Q: What is the target?

A: A MoaD/ThiS family protein from Bacillota, or possibly one domain of it. The binder is an antibody Fv. Every structure and binding effect here is computed, and none is measured.

Q: The target sequence is: MVRVLFFAGIREITRAKETRVAAGSVEELLRELAARYGPKFQSAVYGPDGLSREAILILNGRHLAHLPDGLKTKLVPGDTVSIFPLVAGG

The starting binder is: VH: QVQLVQSGAEVKKPGASVKVSCKASGYTFTKSIMNWVRQATGQGLEWMGGMQPGNGGTGYAQKFQGRVTMTTNTAISTAYMELSSLRSEDTAVYYCVRGLIITKSNSIEILFDPWGQGTLVTVSS VL: QSVLTQPPSASGTPGQRVTISCSGSSSNIGEFGVSWYQQLPGTAPKLLIYSNNKRPSGVPDRFSGSKSGTSASLAIGGLQSEDEADYYCAALDDDGNGRFVFGGGTRLTVL

Backbone model:
């Protein structure tokens, strides 16, 4: 299970601070979350490039933009993914 | 050494626009969010918004939504903040600042380091 | 009105210890790390404390921070005349808009 943390406006959509998801990749994780939380979640986190330009995703402390495989990055049990809107930092 | 160098002071009339530039050096420009913070004379710090140079994504404070535009030219590692429909209360020093993310087991933190030297924008008739 | 409340001023004499409070809520200080910024007269702010109590390289250990519940505190021990500055606390605020907020600032005078 991958641990997923939500912040700010994402948390208002999910009504949860965290959840756990079985997923083998970042894109699979996002697909599972979108199925779980519905169209508002999809609208907040999906965009033309797969992830909204106004969303930040961090895997184990590393920003998605720094991951060589991007959305295809493999996930393993014990990984932590944080999702929040662009508000200040990178 | 990480450094942010801003454009010079501006004097504007009400209703005009101002565009402040911020040239970054000493780090990979596209790997951090550039933020803008302003400070009216004798007043506190006010966060205006941030922008991801790598993809053009922006997040503006609600107060400035509709009047602020944050952009970058990544070829020259330069960020820009444009504020339109200026009023006298927009007279302030405008800072660019690099945002850094720290992750924790249950949370995140954003901190600002370093700051640009500031750009005074004076709005008067 | 600032979401994070600081006293507008503080004072002390050289060698004394001064504390500056920062009062927030469960949506900011209660959930997120607190940072502190020092602004010397006529200069840009500088990062002083992050993650509630950590000092970046170059910040003297007489500066310390703490957090309890929804409040944070900056302490300056062995007060020096060069510590005369404005001090701002800051944190993320998760009130539904997902924003970054500064305290109103505290002007420290060294007498």
């Amino acid at each position: 299970m991958v641990r997923v943390l939500f912040f700010a406006g994402i948390r208002e959509i999910t009504r949860a601070k965290e959840t756990r998801v079985a997923a083998g990749s970042v894109e699979e994780l996002l697909r599972e979350l979108a199925a779980r939380y519905g169209p508002k979640f999809q609208s907040a986190v999906y965009g033309p490039d797969g992830l909204s330009r106004e969303a930040i995703l961090i895997l184990n402390g590393r920003h998605l933009a720094h991951l060589p495989d991007g959305l295809k990055t493999k996930l393993v049990p014990g990984d932590t993914v944080s999702i929040f809107p662009l508000v200040a930092g990178g | 050494q990480v450094q942010l160098v801003q454009s010079g002071a501006e004097v504007k009339k009400p209703g005009a626009s101002v565009k402040v530039s911020c040239k970054a050096s000493g780090y990979t420009f596209t790997k951090s969010i550039m933020n803008w913070v302003r400070q009216a004379t004798g007043q506190g710090l006010e966060w205006m918004g941030g922008m991801q140079p790598g993809n053009g994504g922006t997040g503006y404070a609600q107060k400035f939504q509709g009047r602020v535009t944050m952009t970058t030219n990544t070829a020259i590692s330069t960020a820009y903040m444009e504020l339109s429909s200026l009023r006298s209360e927009d007279t302030a020093v405008y800072y660019c600042v690099r945002g850094l993310i720290i992750t924790k087991s249950n949370s995140i933190e954003i901190l600002f380091d370093p700051w640009g030297q500031g750009t005074l924008v004076t709005v008067s008739s | 009105q600032s979401v994070l409340t600081q006293p507008p001023s503080a004072s002390g004499t050289p060698g004394q210890r001064v504390t500056i409070s920062c009062s927030g809520s469960s949506s900011n200080i209660g959930e997120f790390g607190v940072s502190w910024y020092q602004q010397l007269p006529g200069t840009a702010p500088k990062l002083l404390i992050y993650s509630n109590n950590k000092r970046p390289s170059g910040v003297p250990d007489r500066f310390s921070g703490s957090k309890s519940g929804t409040s944070a505190s900056l302490a300056i021990g062995g007060l020096q005349s060069e510590d005369e500055a404005d001090y701002y606390c800051a944190a993320l605020d998760d009130d539904g808009n997902g924003r970054f907020v500064f305290g109103g600032g505290t002007r420290l005078t060294v007498l």

Where does it sit?

A: Across the target's strand residues F7, I58 and F84 and its tail, L86 to G90, with polar contacts at R11, R53, H63 and H66. Binder residues carry VH or VL, numbered sequentially along each chain; unprefixed residues are the target's. Each mutant is built on and compared with the reference, the best design so far.

Q: True or false: VH Q52F/VL D94R binds less tightly than the starting reference.

A: True, it is predicted to bind far less tightly. In the reference, VH Q52 in CDR-H2 hydrogen-bonds to H63 and the R53 backbone, and VL D94 in CDR-L3 forms a salt bridge with R11. Phenylalanine cannot make those bonds, and arginine may repel R11, but the mutant has no reliable pose to check.

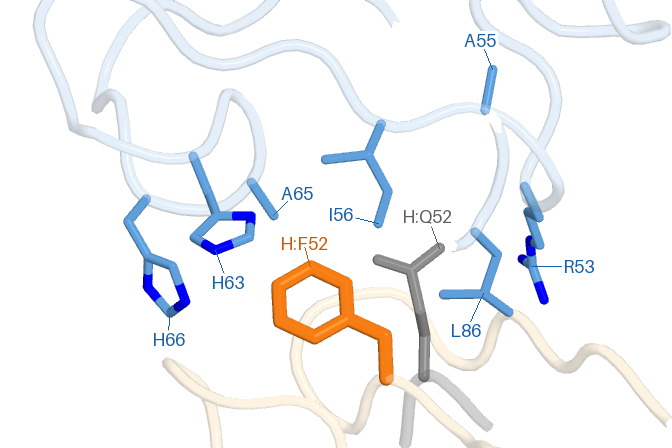
VH Q52F near R53 and H63, with the old side chain gray, the new one orange and target residues blue. In every panel, a dashed line is a polar contact in that particular model; some don't hold up in repeat predictions, and the text doesn't count them.

Q: Were the binder to carry VL D94N/VL F100M, how would it fare?

A: Likely better, and this becomes the reference. VL N94 gives up the R11 salt bridge but keeps the hydrogen bond to the A8 backbone, suggesting the charge is dispensable. VL M100, also in CDR-L3, touches A88 as phenylalanine did. Elsewhere, VH T103 gains a bond to G61 while VH K31 and VH Q52 lose bonds, so the contacts leave the gain unexplained.

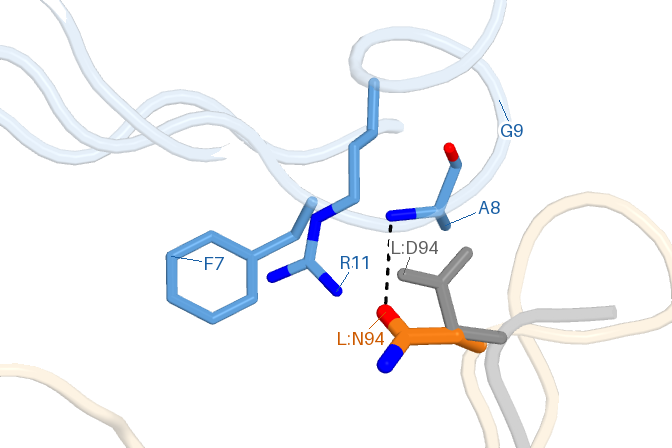
VL D94N beside F7, A8 and R11.

Q: Tighter or looser binding after VH I33T/VH T58Y?

A: Looser, by prediction. VH I33 in CDR-H1 rests against L86 and A88 to G90. The smaller threonine bonds to the G89 backbone but loses L86 and A88, and VH N35 loses its bond to A88. VH Y58 only grazes L86. Reduced nonpolar contact may be the cost.

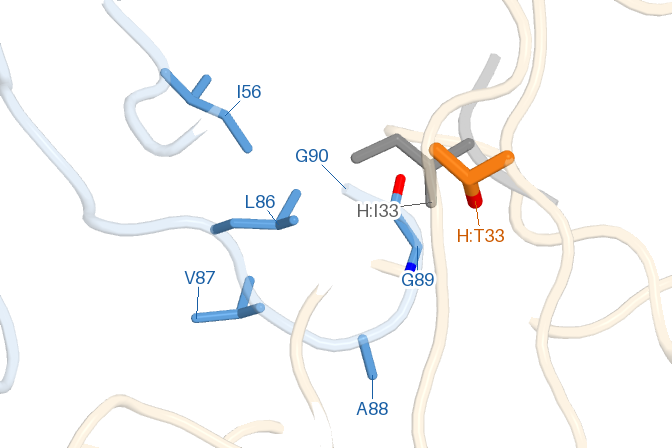
VH I33T with I56 and tail residues L86 to G90.

Q: Does VH K31T/VH I101H make the association less stable?

A: Yes, far less stable in the model. VH T31 picks up H66, and VH 101 in CDR-H3 moves from G90 to I58 and F84. The pose shifts, and VH I33 and VH N35 lose A88. Polar histidine may suit that greasy patch poorly, though its effect is not isolated.

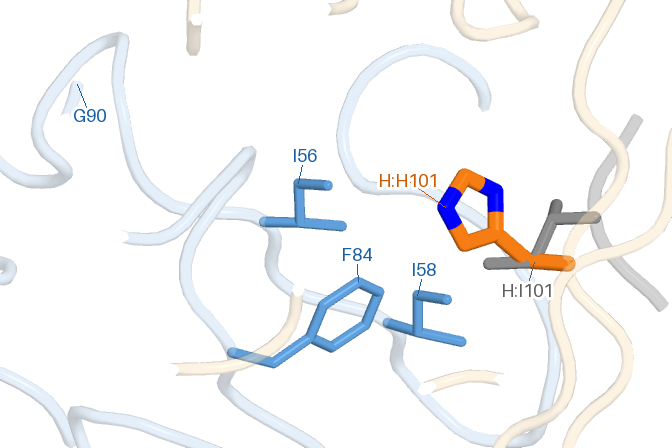
VH I101H among I56, I58 and F84.

Q: Would VH N55R hurt how the binder sticks?

A: No, it should help, and it is carried forward. The CDR-H2 asparagine touches only R53. Arginine reaches L51 and L64 too and hydrogen-bonds to the L51 backbone, so its length and polar tip probably both count. The pose shifts: VH I33 trades A88 for I56, and VH K31 and VH Q52 regain bonds to H66 and R53.

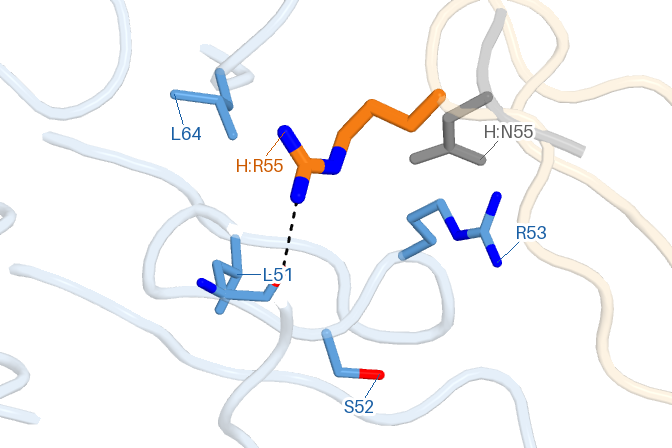
VH N55R with L51, R53 and L64.

Q: True or false: VH Q52F/VH R55N/VL R99K binds less tightly than the reference.

A: True, the prediction is weaker binding. The pose shifts, VH F52 replaces glutamine's hydrogen bonds with contact against H63 and A65, and VH N55 retreats to R53. In CDR-L3, VL R99 lies against F84 and bonds to the P85 and V87 backbone, whereas lysine merely brushes A88. Keeping the positive charge seems insufficient to hold those contacts.

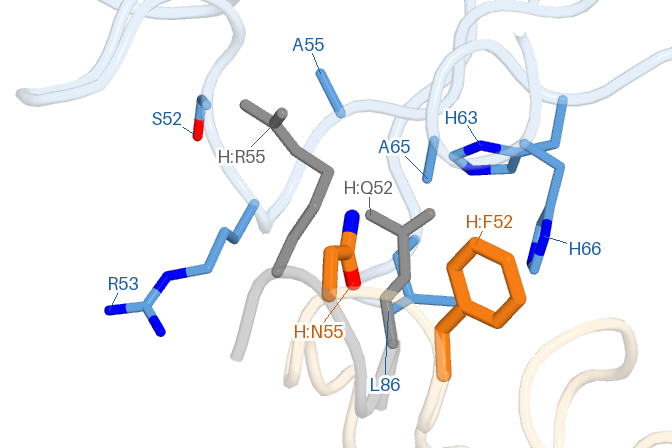
VH Q52F/VH R55N near R53, H63 and A65.

Q: How would a binder carrying VH T103S/VL M100F fare?

A: Likely better, making it the reference. VH S103 in CDR-H3 touches G61 as threonine did, and neither methionine nor the restored phenylalanine at VL 100 holds a steady contact. VL R99 gains A8 and A88, so the benefit may be indirect.

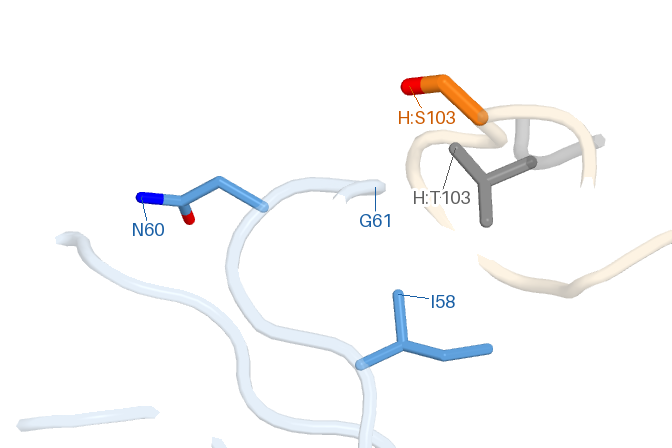
VH T103S beside I58, N60 and G61.

Q: Tighter or looser after VH I102W/VL L92A?

A: Tighter, the model says, and both are kept. VH W102 skims I58 and G61, where isoleucine had no steady contact, and VL A92 still touches F84. VH I101 gains F84, while VH S103 gains I58 and a backbone bond to G61, although VH I108 loses F84. CDR-H3 may settle better on the strands, but neither substitution can take sole credit.

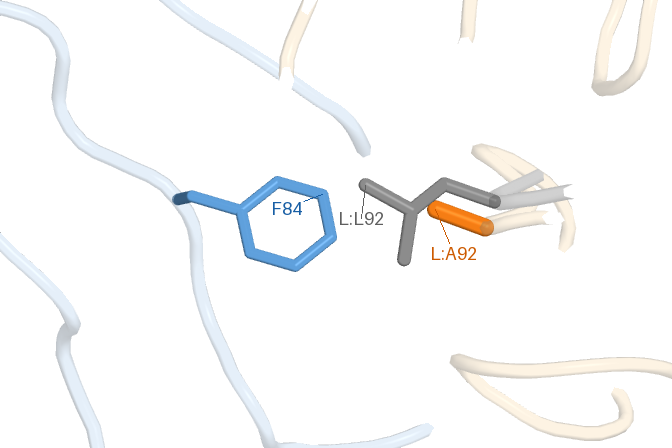
VL L92A next to F84.

Q: Does VH R55D/VL R99D destabilize the association?

A: Yes, severely, as predicted, and no dependable pose emerges. The arginines bond to the backbone at L51 and at P85 and V87. Short, negative aspartates presumably can neither reach those groups nor donate hydrogen bonds to them.

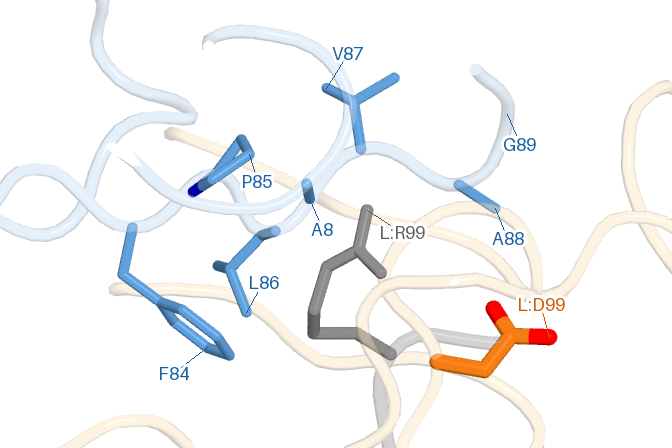
VL R99D laid onto the reference pose, near F84, P85 and V87.

Q: Would VH R55Y/VH G56V hurt binding?

A: Yes, it is predicted to hurt badly. Tyrosine replaces the arginine that holds L51, and valine adds bulk where glycine just grazes R53. Either could disrupt CDR-H2, but the pose is too uncertain to say.

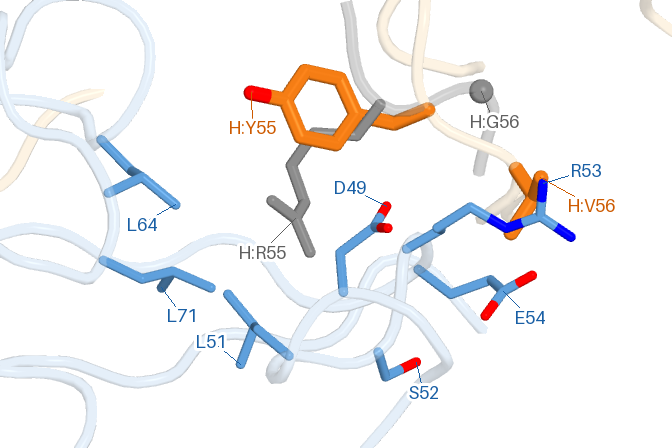
VH R55Y/VH G56V laid onto the reference pose, near D49, L51 and R53.

Q: True or false: VH S105D/VH S107K/VL G33L binds less tightly than the reference.

A: False; it is expected to bind more tightly, and it takes over as the reference. None of these CDR-H3 and CDR-L1 positions touches the target steadily, before or after. VH I108 regains F84, while VH Q52 loses I56 and VH S103 loses I58. The contacts do not explain the improvement.

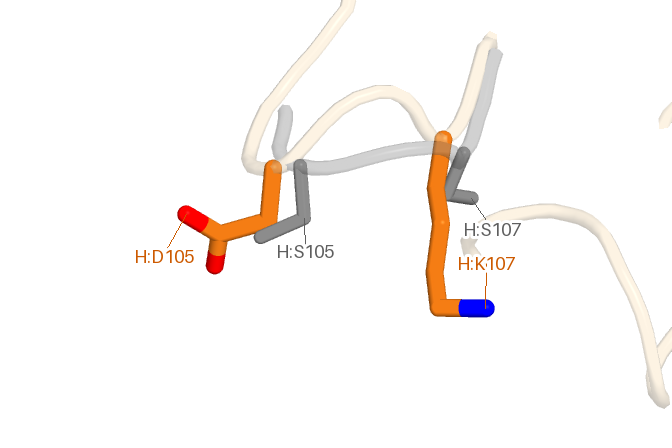
VH S105D/VH S107K, with no target residue close enough to draw.

Q: Were it to carry VH G57S/VL N94R/VL R99Y, how would it fare?

A: Likely far worse, with no trustworthy pose. VH G57 lies lightly against R53, E54 and L86. VL N94 bonds to A8, and VL R99 now bonds to the backbone of P85, V87 and G89. Tyrosine probably cannot reproduce that network, and arginine at VL 94 again risks repelling R11.

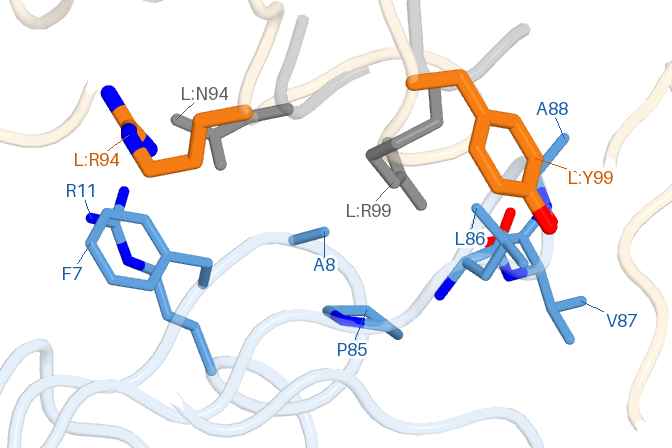
VL N94R/VL R99Y laid onto the reference pose, near A8, R11 and P85 to A88.

Q: Tighter or looser after VH G59P?

A: Much looser, by prediction, and the pose is unresolved. This glycine at the end of CDR-H2 only brushes L86 and V87. Proline may distort the backbone or crowd the tail, so even a lightly contacting position can matter.

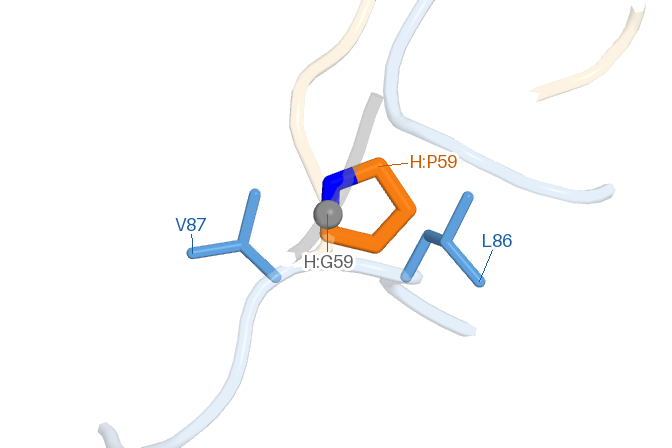
VH G59P laid onto the reference pose, beside L86 and V87.

Q: Does VH Q52V/VH I101L make the association less stable?

A: Yes, computed stability falls sharply. VH V52 touches H63 but cannot make glutamine's bonds to it or to the R53 and A55 backbone. VH L101 keeps I56 but trades H63 and F84 for I58. VH R55 also loses its L51 bond and the salt bridge it makes with D49 in the reference, suggesting that CDR-H2 loosens as a whole.

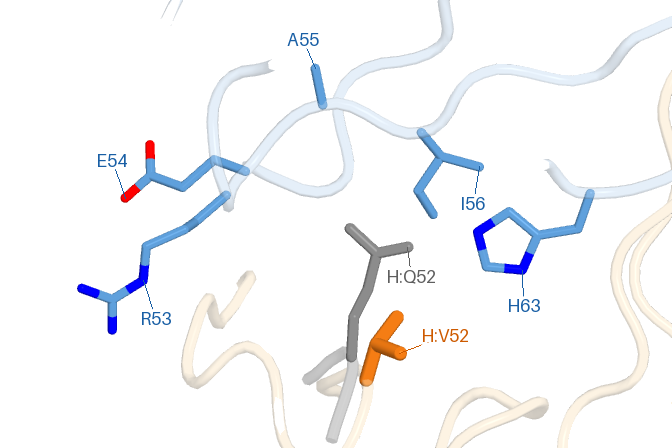
VH Q52V with R53, A55 and H63.

Q: Would VH I33L/VL E31D/VL G96L hurt?

A: Yes, it is predicted to hurt a great deal. VH L33 still meets I56, VL D31 in CDR-L1 keeps the salt bridge with R11, and VL L96 in CDR-L3 loses only a faint touch on G89. VH R55 loses L64 and VH I101 swaps F84 for I58, but these changes hardly explain so large a drop.

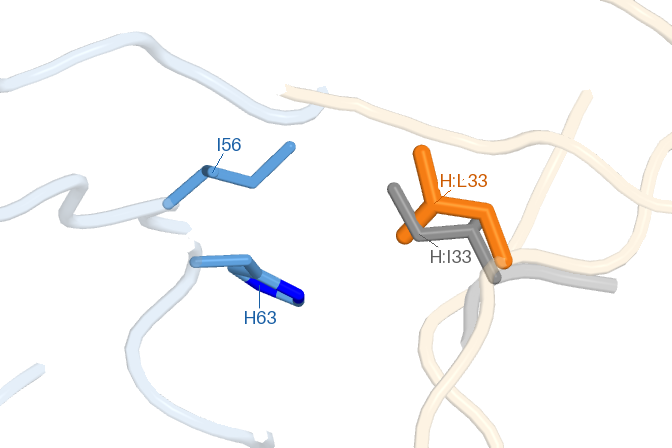
VH I33L near I56 and H63.

Q: True or false: VH Q52H binds less tightly than the reference.

A: True, modelled binding is weaker. Histidine only skims R53, A55 and H63, all of which glutamine hydrogen-bonds. VH R55 gains a bond to the S52 backbone but loses L64. This lone substitution suggests that polarity is not enough and the amide's geometry matters.

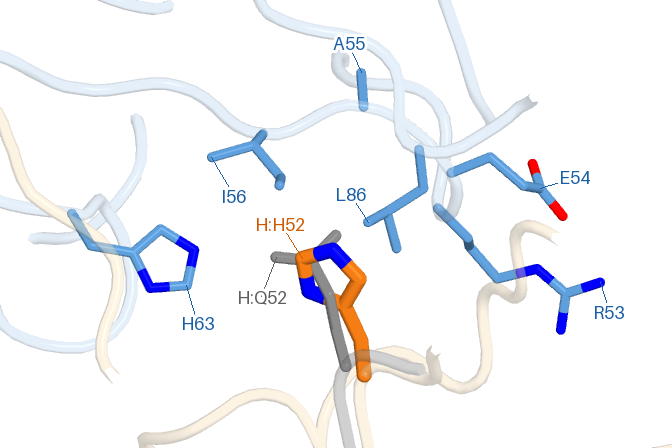
VH Q52H among R53, A55, I56 and H63.

Q: How would VH T58S/VH I101Y/VL R99I fare?

A: Likely far worse. VH 58 remains marginal, and VH Y101 keeps I56 and F84 but loses H63, to which VH Q52 also loses its bond. VL I99 retains F84 and a backbone bond with V87, but not the bonds to P85 and G89. Losing arginine's grip on the tail plausibly contributes.

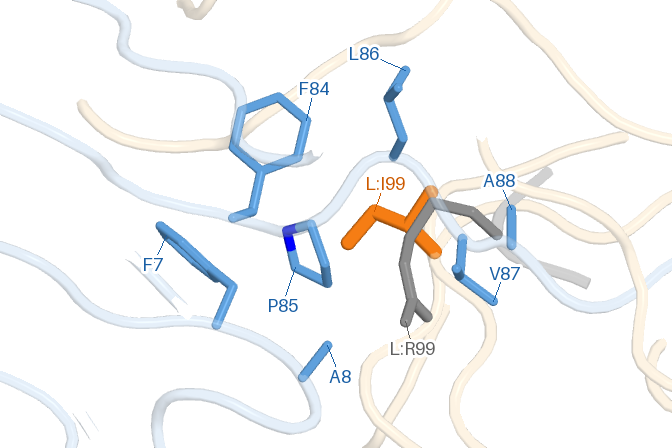
VL R99I near F84, P85 and V87.

Q: Which design comes out best?

A: The reference established by VH S105D/VH S107K/VL G33L, which also carries VH N55R/VH I102W/VH T103S and VL L92A/VL D94N. It is predicted to bind far better than the start, with a confidently modelled interface.

Its sequence is: VH: QVQLVQSGAEVKKPGASVKVSCKASGYTFTKSIMNWVRQATGQGLEWMGGMQPGRGGTGYAQKFQGRVTMTTNTAISTAYMELSSLRSEDTAVYYCVRGLIWSKDNKIEILFDPWGQGTLVTVSS VL: QSVLTQPPSASGTPGQRVTISCSGSSSNIGEFLVSWYQQLPGTAPKLLIYSNNKRPSGVPDRFSGSKSGTSASLAIGGLQSEDEADYYCAAADNDGNGRFVFGGGTRLTVL

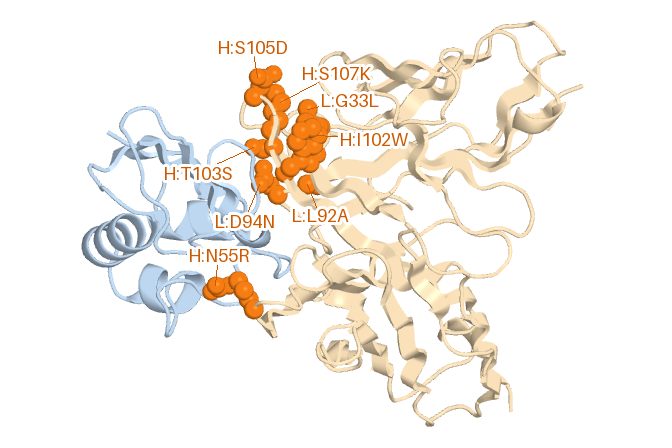
The final complex, with the target pale blue, the binder pale orange and side chains that differ from the start as orange spheres.

Q: What does this target want from a binder?

A: The predictions favor nonpolar cover over F7, I56, I58 and F84, supplied by isoleucines at VH 33, VH 101 and VH 108, with VL F32, VL A92 and VL F100. Around that patch they favor hydrogen bonds to exposed backbone: glutamine at VH 52 for R53 and A55, arginine at VH 55 for L51, asparagine at VL 94 for A8, and arginine at VL 99 for the tail. VH R55 also pairs with D49, and VL E31 with R11.

They disfavor proline at VH 59 and histidine or asparagine in place of VH Q52 and VH R55, respectively. Mutants that put arginine at VL 94 or replace VH I33, VH I101 or VL R99 all fare worse too, though always with other substitutions present, so those warnings are less certain.